# Nanobody edits against the cohesin loading subunit SCC4 homolog

A single tryptophan, set in a helix near the N terminus, was the landmark of this site on the cohesin loading complex subunit SCC4 homolog from Bilateria. The target sequence may represent just one domain, and the binder was a 124-residue nanobody. All structures and binding effects here were computed, and however plausible, none was measured.

Target sequence: MMAAGTEAPDSWYLALLGFAEHFRTSSPPKIRLCVHCLQAVFQFKPPQRVEARTHLQLGSVLYHHTKNSELARTHLEKATLTHDSFLSF

Starting nanobody: QVQLVESGGGLVQAGGSLKVSCAASGRAFSDYIMAWFRQAPGKEREFVSGIFPDGSTNYADSVKGRFTISRDNTKNTVSLQMDSLKPEDTAVYYCAALRLVVGGGPVPIPPLYWGQGTQVTVSS

Folding the sequences together gives this model.
């Protein structure tokens, strides 16, 4: 079972999104681990809709929790561009 | 390079319990996210449970409260205790390991390894 199609159901990006939410909502929040999980999503070839969502989530976490406004802005911009590309199809 | 070997699968009655284990060989086990996936006949592989290097866990909704993942970094093992088993849990269970590449830039797929799987069959 080595071959996977472009829509293959490898759930790793979903698993990473689940971990990210777990870390974000922990007491205390584990923001650095949350960010690492979100960043890793892009490495598993997520569908464009998931990619756009992940950029939005990452931008939001960075804006609210790390004060890294430049990186947060970059991801929010990517979320918009990725979303628009998906809709153009 | 990491090799993963699952064990502990078998036949069990509905309502029963079973523990599957995964032995990892290779360096830096403690740096890996360890996870269990499963694939039932005719279905796509799905996430079951994962455990982060720091011990934090995550579960698919369908198994929450019934399954417990744990890891032992000194023995390089990850285990999945499965309680209150249902026929729907029948599947091949795969151990998986992922090392997050931090600071690696725009980037190759991170090292991801899969075991060969162990069959779990839950009869009614």
């Amino acid at each position: 079972m080595m071959a996977a199609g472009t829509e293959a159901p490898d759930s790793w990006y979903l698993a990473l999104l689940g971990f990210a939410e777990h870390f974000r909502t922990s007491s205390p929040p584990k923001i650095r681990l949350c960010v690492h999980c979100l960043q890793a999503v892009f490495q598993f070839k997520p569908p464009q809709r998931v990619e756009a969502r992940t950029h939005l989530q990452l931008g939001s976490v960075l804006y609210h929790h790390t004060k890294n406004s430049e990186l947060a802005r970059t991801h929010l911009e990517k979320a918009t561009l990725t979303h628009d590309s998906f809709l153009s199809f | 390079q990491v090799q993963l070997v699952e064990s502990g699968g078998g036949l069990v009655q509905a309502g029963g319990s079973l523990k599957v284990s995964c032995a990892a060989s290779g360096r830096a086990f403690s740096d890996y996210i360890m996870a269990w996936f499963r694939q039932a006949p005719g279905k796509e592989r799905e996430f079951v449970s994962g455990i982060f290097p720091d011990g934090s866990t995550n579960y698919a909704d369908s198994v929450k409260g019934r399954f417990t993942i744990s890891r032992d970094n000194t023995k390089n093992t990850v285990s999945l205790q499965m309680d209150s088993l249902k026929p729907e849990d029948t599947a091949v269970y795969y151990c998986a390991a992922l090392r997050l590449v931090v600071g690696g830039g725009p980037v190759p797929i991170p090292p991801l390894y899969w075991g060969q799987g162990t069959q779990v069959t839950v009869s009614s």

Numbering ran sequentially along each chain rather than by an antibody scheme. In the starting model, the target's Trp12 lay against binder residues Ile33, Ala35, Phe37, Ala96, Leu98, Leu112 and Trp114. Each mutant was compared with the parent sequence, meaning the best design up to that point. All edits were to the binder.

## Ala97Asp, Val101Ser and Leu112Ile

Within CDR3, Ala97 and Val101 had no steady target contact, while Leu112 rested on the target's Trp12. When these edits were introduced, what we saw was much looser predicted binding, and the parent sequence stayed. The mutant could not be placed reliably on the target. An aspartate at the base of CDR3 may have disturbed the loop, though the contacts could not establish this.

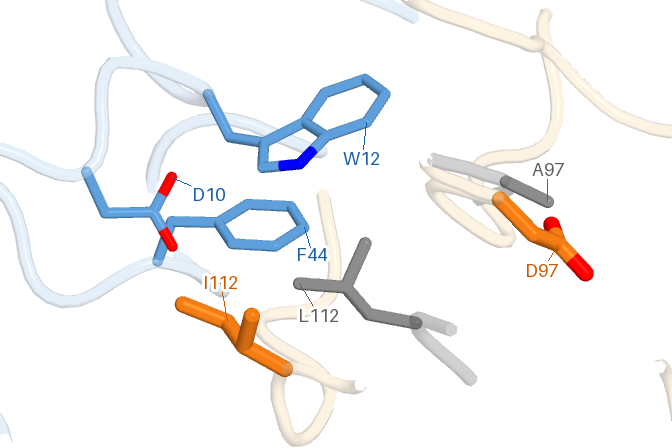
Leu112Ile and Ala97Asp laid onto the parent pose near target Asp10, Trp12 and Phe44, with old side chains gray, new ones orange and target residues blue. Throughout, dashed lines are the polar contacts of just the one model drawn; the text counts only contacts that most of the models share.

## Phe52Arg and Val107Gln

Phe52 in CDR2 packed against the target's Phe19, Phe23, Leu33 and Cys37, and Val107 in CDR3 only grazed target Gln43. The predicted annotation for this pair was strongly affinity-reducing, and it was dropped. No dependable pose emerged. Arginine probably suited that nonpolar patch poorly, since burying a charge without a partner is costly.

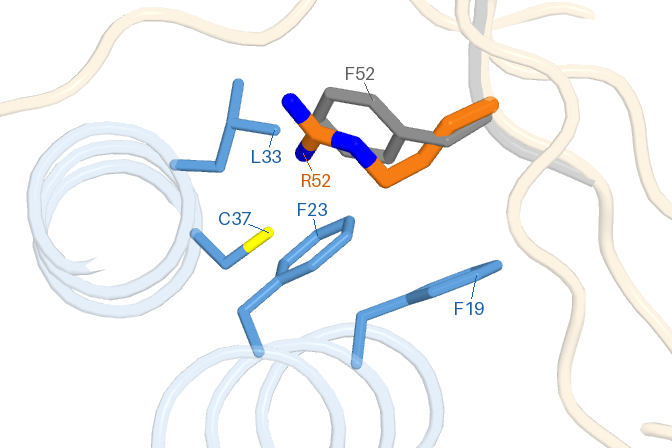
Phe52Arg laid onto the parent pose beside target Phe19, Phe23, Leu33 and Cys37.

## Phe52Ile and Leu98Phe

Phe52 covered the patch around target Phe19, while Leu98 in CDR3 met target Trp12, Leu16 and Phe44. The mutant's modelled grip loosened, so the parent sequence was kept. Its position on the target was uncertain. Both edits preserved hydrophobicity, which suggested that shape mattered too: isoleucine lacks a flat ring, and phenylalanine needs more room than leucine.

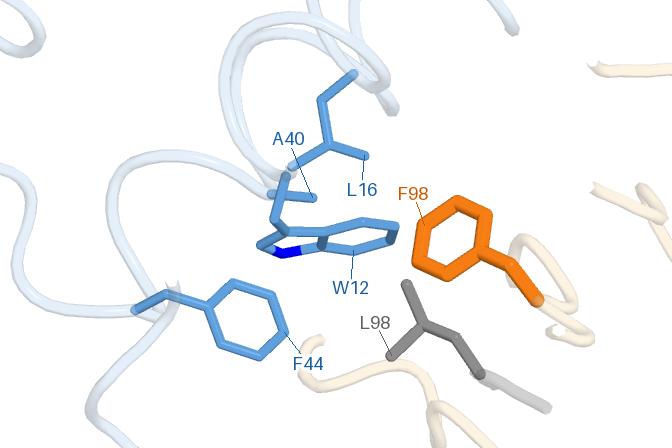
Leu98Phe with target Trp12, Leu16, Ala40 and Phe44.

## Ala96Val and Leu98Asn

Both original CDR3 residues touched the target's Trp12, with Leu98 also reaching Leu16 and Phe44. Predicted affinity was logged as much worse, and neither edit was retained. The model settled on no clear arrangement. Valine may have crowded the tryptophan, or asparagine's polar amide may have been ill suited to its nonpolar neighbors.

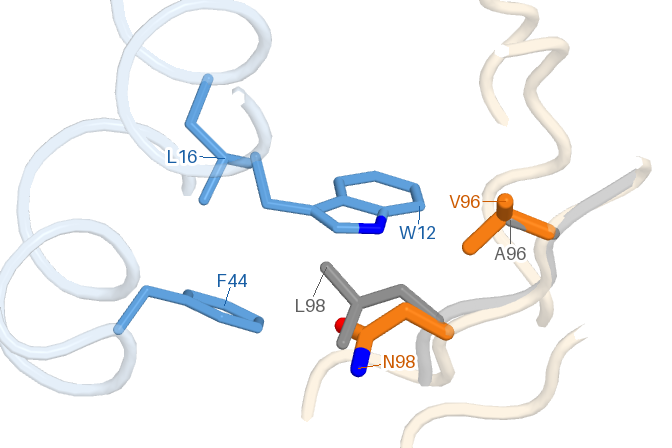
Leu98Asn and Ala96Val laid onto the parent pose near target Trp12, Leu16 and Phe44.

## Ile33Ala and Asp54Glu

Ile33 in CDR1 packed on target Trp12, and Asp54 in CDR2 formed a salt bridge with target Lys30. With these edits applied, predicted binding stayed about flat, and the parent sequence remained. The binder took a different pose, with Ala33 against target Phe19 and Glu54 only brushing Lys30. The salt bridge appeared dispensable, although the shift complicated the comparison.

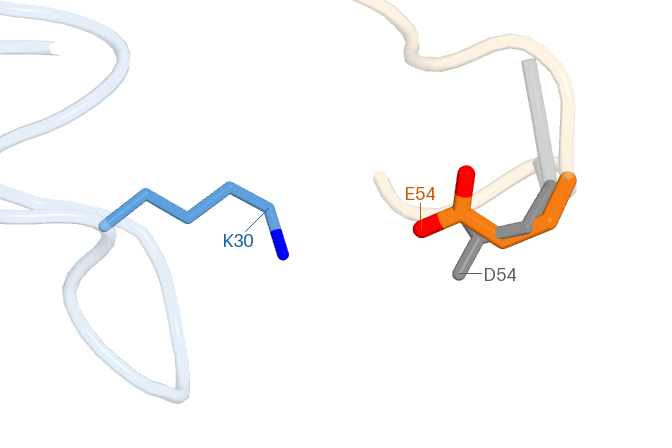
Asp54Glu near target Lys30, with the parent binder laid onto the mutant's pose.

## Phe52Leu, Leu98Phe and Leu100Phe

Phe52 sat on the target's Phe19 patch, Leu98 by its Trp12, Leu16 and Phe44, and CDR3's Leu100 on its His36. Introducing the edits gave looser predicted binding, and they were discarded. No trustworthy pose was found. Rings added to CDR3 seemingly could not make up for the ring lost from CDR2, and may themselves have been too bulky.

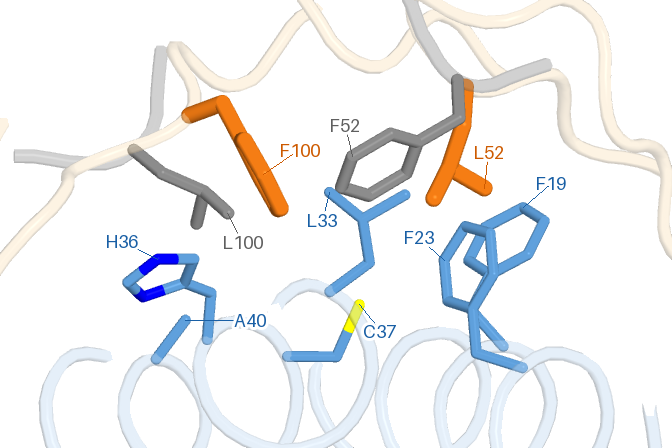
Phe52Leu and Leu100Phe with target Phe19, Phe23, Leu33, His36, Cys37 and Ala40.

## Gly50Thr, Ile51Trp and Asn58Ser

In CDR2, Gly50 and Ile51 lightly touched the target's Phe19, and Asn58 packed against it. The set was annotated as affinity-reducing in the prediction and was left behind. The binding geometry was unresolved. Added bulk at 50 or 51 could have distorted the surface facing Phe19, while serine offered less reach than asparagine.

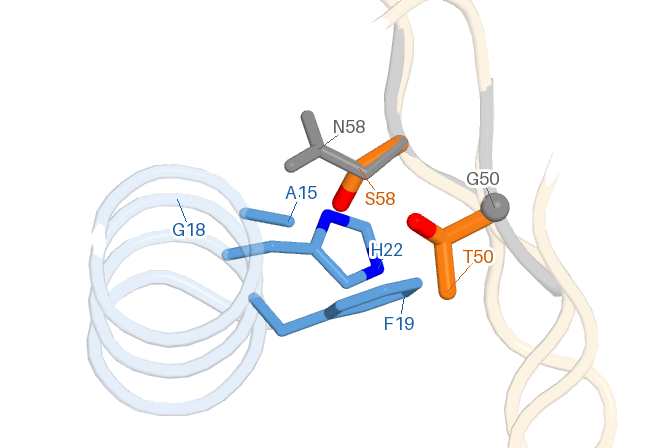
Asn58Ser and Gly50Thr laid onto the parent pose near target Ala15, Gly18, Phe19 and His22.

## Ala96Phe, Leu98Met and Val107Leu

Ala96 and Leu98 bordered target Trp12, while Val107 skimmed target Gln43. The computed grip of this mutant loosened, leaving the parent sequence in place. No convincing pose resulted. As with valine earlier, a larger residue at 96 may have taken space the tryptophan needed, but Leu98 changed on both occasions.

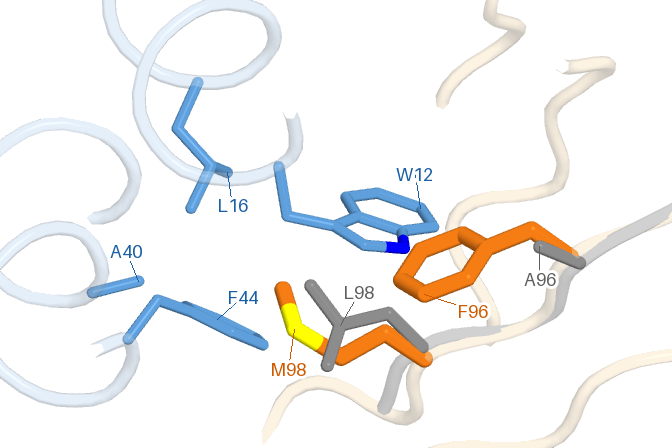
Leu98Met and Ala96Phe laid onto the parent pose near target Trp12, Leu16, Ala40 and Phe44.

## Phe52Tyr, Ser56Pro and Leu112Ile

Phe52 occupied the target's Phe19 patch, Ser56 in CDR2 hydrogen-bonded to target Lys30, and Leu112 touched target Trp12. Predicted affinity was logged as improved, and this mutant became the parent sequence.

Tyr52 held target Phe19 and Phe23 but not Leu33 or Cys37. Pro56 traded the hydrogen bond for packing on target His22 and Phe23, and Ile112 bridged target Trp12 and Phe44. Elsewhere, binder Trp114 gained target Asp10, while binder Leu98 and Pro110 lost Leu16 and Gln43, respectively. Broader packing against the target's rings was a plausible cause, though no edit was isolated. Leu112Ile was evidently tolerable in this company, unlike in the first mutant.

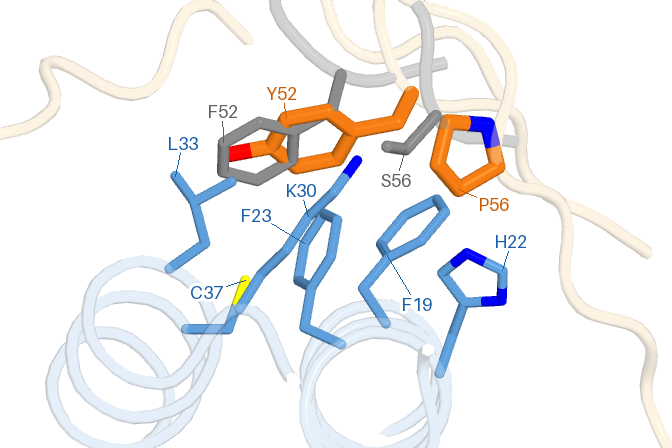
Phe52Tyr and Ser56Pro with target Phe19, His22, Phe23, Lys30, Leu33 and Cys37.

## Pro108Ser and Pro110Lys

In CDR3, Pro108 just reached the target's Gln43, and Pro110 lay on its Phe44. When both edits were applied, predicted binding went up, and they were carried forward.

Ser108 still grazed Gln43, and Lys110 made no lasting contact. The gains lay elsewhere: binder Val107 packed on target His36 and Gln39, and binder Tyr52 reached Cys37, although Trp114 lost Asp10. Removing the prolines may have freed the loop to settle along the target helix.

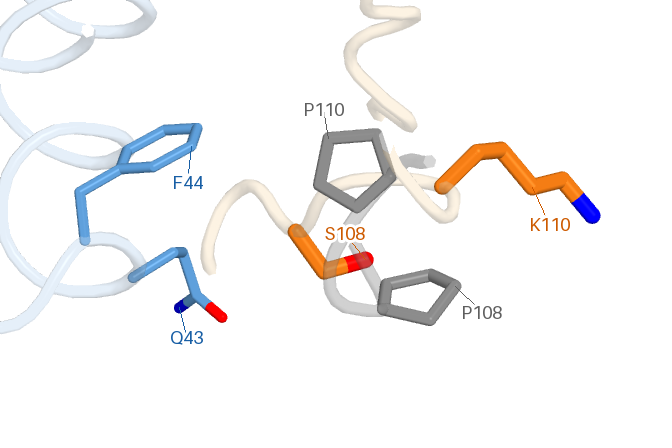
Pro110Lys and Pro108Ser near target Gln43 and Phe44.

## Ala35Gly, Pro56Arg and Leu100Ile

Ala35 in CDR1 touched target Trp12, Pro56 lay on His22 and Phe23, and Leu100 now only brushed His36 and Ala40. Introducing this set produced far looser predicted binding, so it was not kept. The pose was indeterminate. Glycine may have left a gap by the tryptophan, and arginine replaced a compact ring with a flexible positive charge near target Lys30.

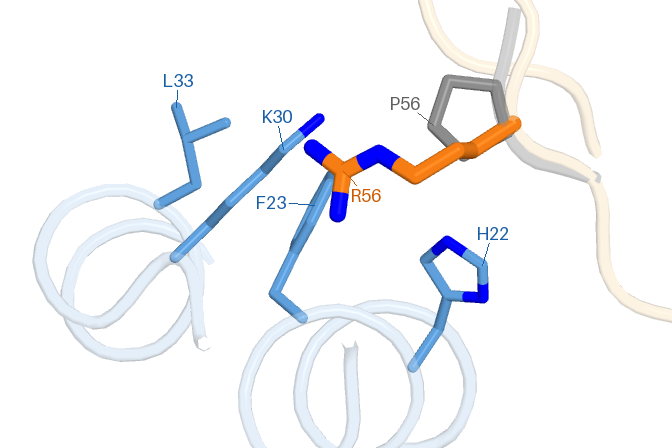
Pro56Arg laid onto the parent pose near target His22, Phe23, Lys30 and Leu33.

## Asn58Phe, Ile109Leu and Ile112Ala

Asn58 hydrogen-bonded to the backbone of target Ala15 and packed on Gly18 and Phe19. In CDR3, Ile109 touched target Gln43 and Phe44, and Ile112 touched Trp12 and Phe44. The computed annotation was strongly affinity-reducing, and the parent sequence stood. The mutant lacked a credible pose. Phenylalanine could not supply the side-chain hydrogen bond, and alanine probably left the target's rings less covered.

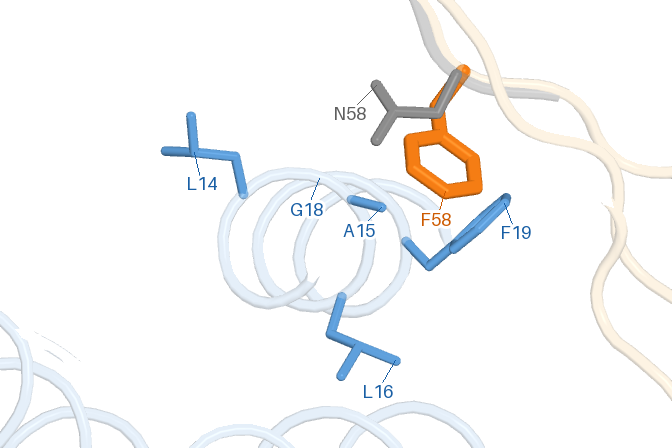
Asn58Phe laid onto the parent pose beside target Leu14, Ala15, Leu16, Gly18 and Phe19.

## Gly50Arg and Tyr52Glu

Gly50 sat at the edge of target Phe19, and Tyr52 packed on Phe19, Phe23 and Cys37. The predicted grip loosened sharply, and the pair was set aside. No reliable complex was modelled. Both edits brought charge to a nonpolar surface, a likely mismatch that echoed Phe52Arg.

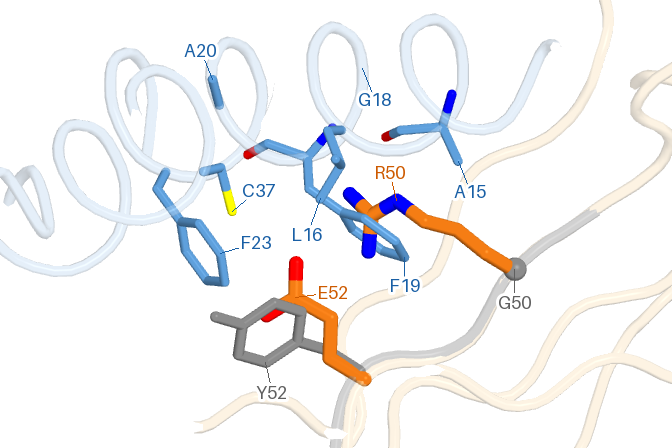
Tyr52Glu and Gly50Arg laid onto the parent pose near target Ala15, Phe19, Phe23 and Cys37.

## Ile33Leu, Gly50Pro and Val107Ile

Ile33 contacted target Trp12 and Phe19, Gly50 grazed Phe19, and Val107 rested on His36 and Gln39. Modelled affinity was logged as far worse, and the edits went no further. The binder's placement remained unclear. Proline may have disrupted the strand at position 50, a more drastic change than either conservative swap.

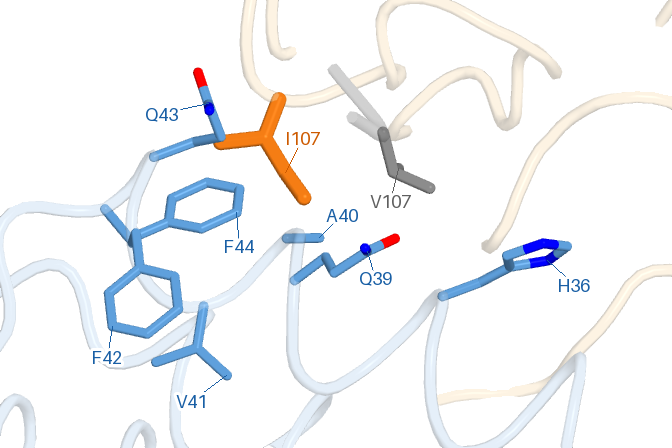
Val107Ile laid onto the parent pose near target His36, Gln39, Ala40, Gln43 and Phe44.

## Tyr52Ser, Leu98Ile and Ile112Pro

Tyr52 met target Phe19, Phe23 and Cys37, while Leu98 and Ile112 each touched Trp12 and Phe44. With these edits applied, predicted binding went down steeply, and the parent sequence was retained.

Ser52 lost Cys37, but the edited positions otherwise kept their partners. Binder Asp54 even regained its salt bridge to Lys30, and binder Ile109 reached Ala40. The contacts alone explained little, though serine presumably covered much less of the aromatic patch than tyrosine.

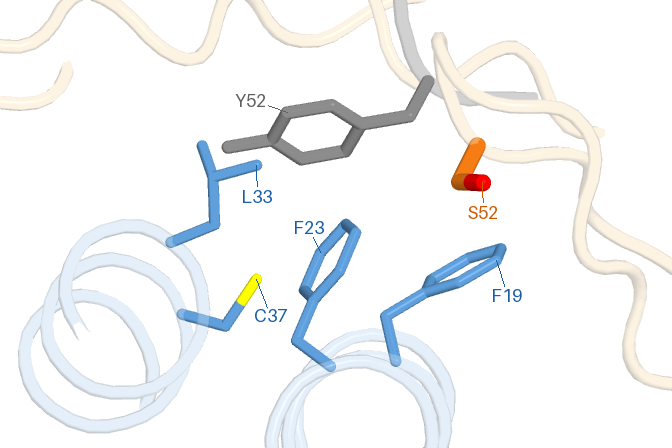
Tyr52Ser with target Phe19, Phe23, Leu33 and Cys37.

## Ala35Val, Gly103Arg and Pro111Asp

Ala35 packed on target Trp12, whereas Gly103 and Pro111 in CDR3 had no steady partners. Introducing the edits gave tighter predicted binding, making this mutant the parent sequence.

Val35 stayed on Trp12 as binder Ile33 lost that contact, and binder Leu100 and Val107 both packed on target Ala40. Neither new charge engaged the target consistently. Valine may have filled the space by the tryptophan better, but reshaping of CDR3 could equally have contributed.

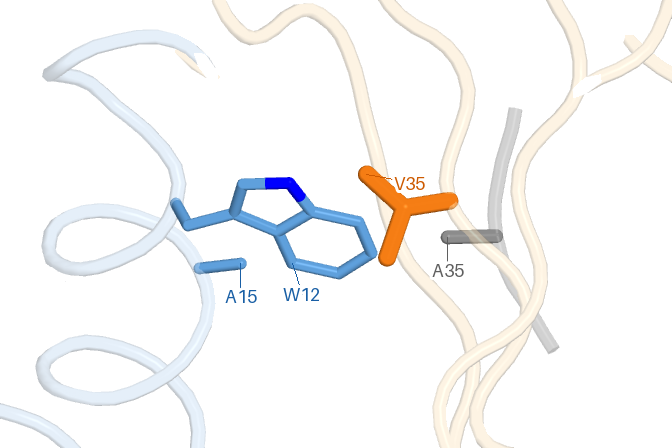
Ala35Val beside target Trp12 and Ala15.

## Asp54Gly and Leu100Ile

Asp54 by now only skimmed target Leu33, and Leu100 lay on target Ala40. The predicted annotation was roughly affinity-neutral, so the parent sequence stayed. Gly54 made no regular contact, while Ile100 kept Ala40. Position 54 again appeared to contribute little.

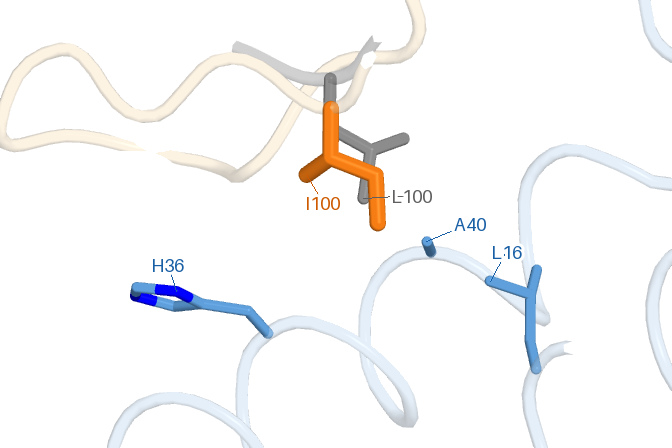
Leu100Ile with target Leu16, His36 and Ala40.

## Leu100Ile and Pro106Arg

Leu100 packed on target Ala40, and Pro106 in CDR3 had no steady contact. The modelled grip neither tightened nor loosened appreciably, and the edits were not adopted. Neither new residue held a contact, so the packing of position 100 on Ala40 seemed expendable. These neutral results also made Leu100Ile an unlikely cause of the earlier drop with Ala35Gly and Pro56Arg.

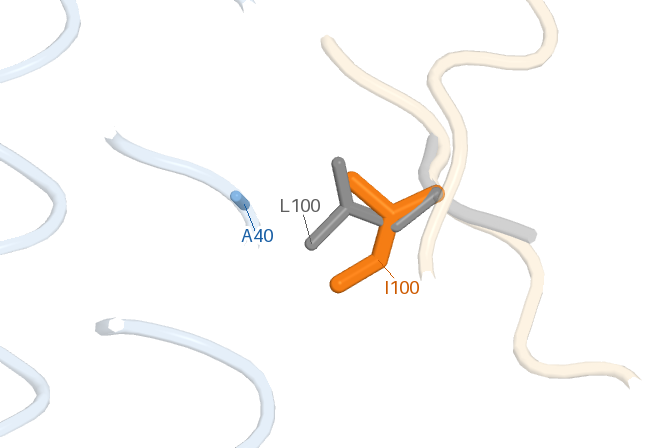
Leu100Ile near target Ala40.

## The best design and what the target favored

The best design carried Ala35Val, Phe52Tyr, Ser56Pro, Gly103Arg, Pro108Ser, Pro110Lys, Pro111Asp and Leu112Ile. It was predicted to bind far better than the starting nanobody, with moderate confidence in the modelled interface.

Best sequence: QVQLVESGGGLVQAGGSLKVSCAASGRAFSDYIMVWFRQAPGKEREFVSGIYPDGPTNYADSVKGRFTISRDNTKNTVSLQMDSLKPEDTAVYYCAALRLVVRGGPVSIKDIYWGQGTQVTVSS

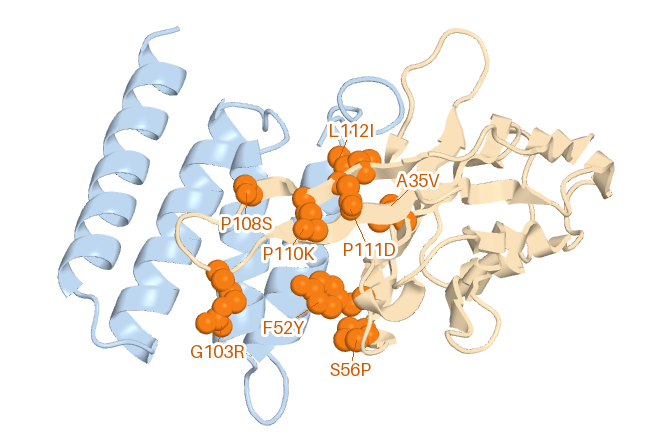
The whole final complex, with the target pale blue, the binder pale orange and side chains that differ from the start as orange spheres.

The predictions favored closely fitted nonpolar packing around the target's aromatic residues, although the grouped edits left each positional preference an inference. Target Trp12 was surrounded by binder Val35, Phe37, Ala96, Leu98 and Trp114, and target Phe44 by Leu98, Ile109 and Ile112. The preferred side chains there were valine at 35, a small residue at 96, leucine at 98 and a branched hydrophobe at 112.

Target Phe19 and Phe23 favored an aromatic ring at binder position 52, flanked by proline at 56, glycine at 50 and an asparagine at 58 that could hydrogen-bond to the Ala15 backbone. Binder Val107 covered target His36, Gln39 and Ala40, and framework Phe47 met Ser11, Leu14 and Ala15. Binder Glu44 remained close to the like-charged target Asp10, a possible repulsion that went untested.

The models tolerated variation at binder positions 54 and 100, and charges at CDR3 positions that made no steady target contact, namely 103, 106, 110 and 111. They argued against charge at the base of CDR3 or facing the aromatic patches, extra bulk at 50 or 96, and loss of the ring at 52, even when a salt bridge to target Lys30 came with it.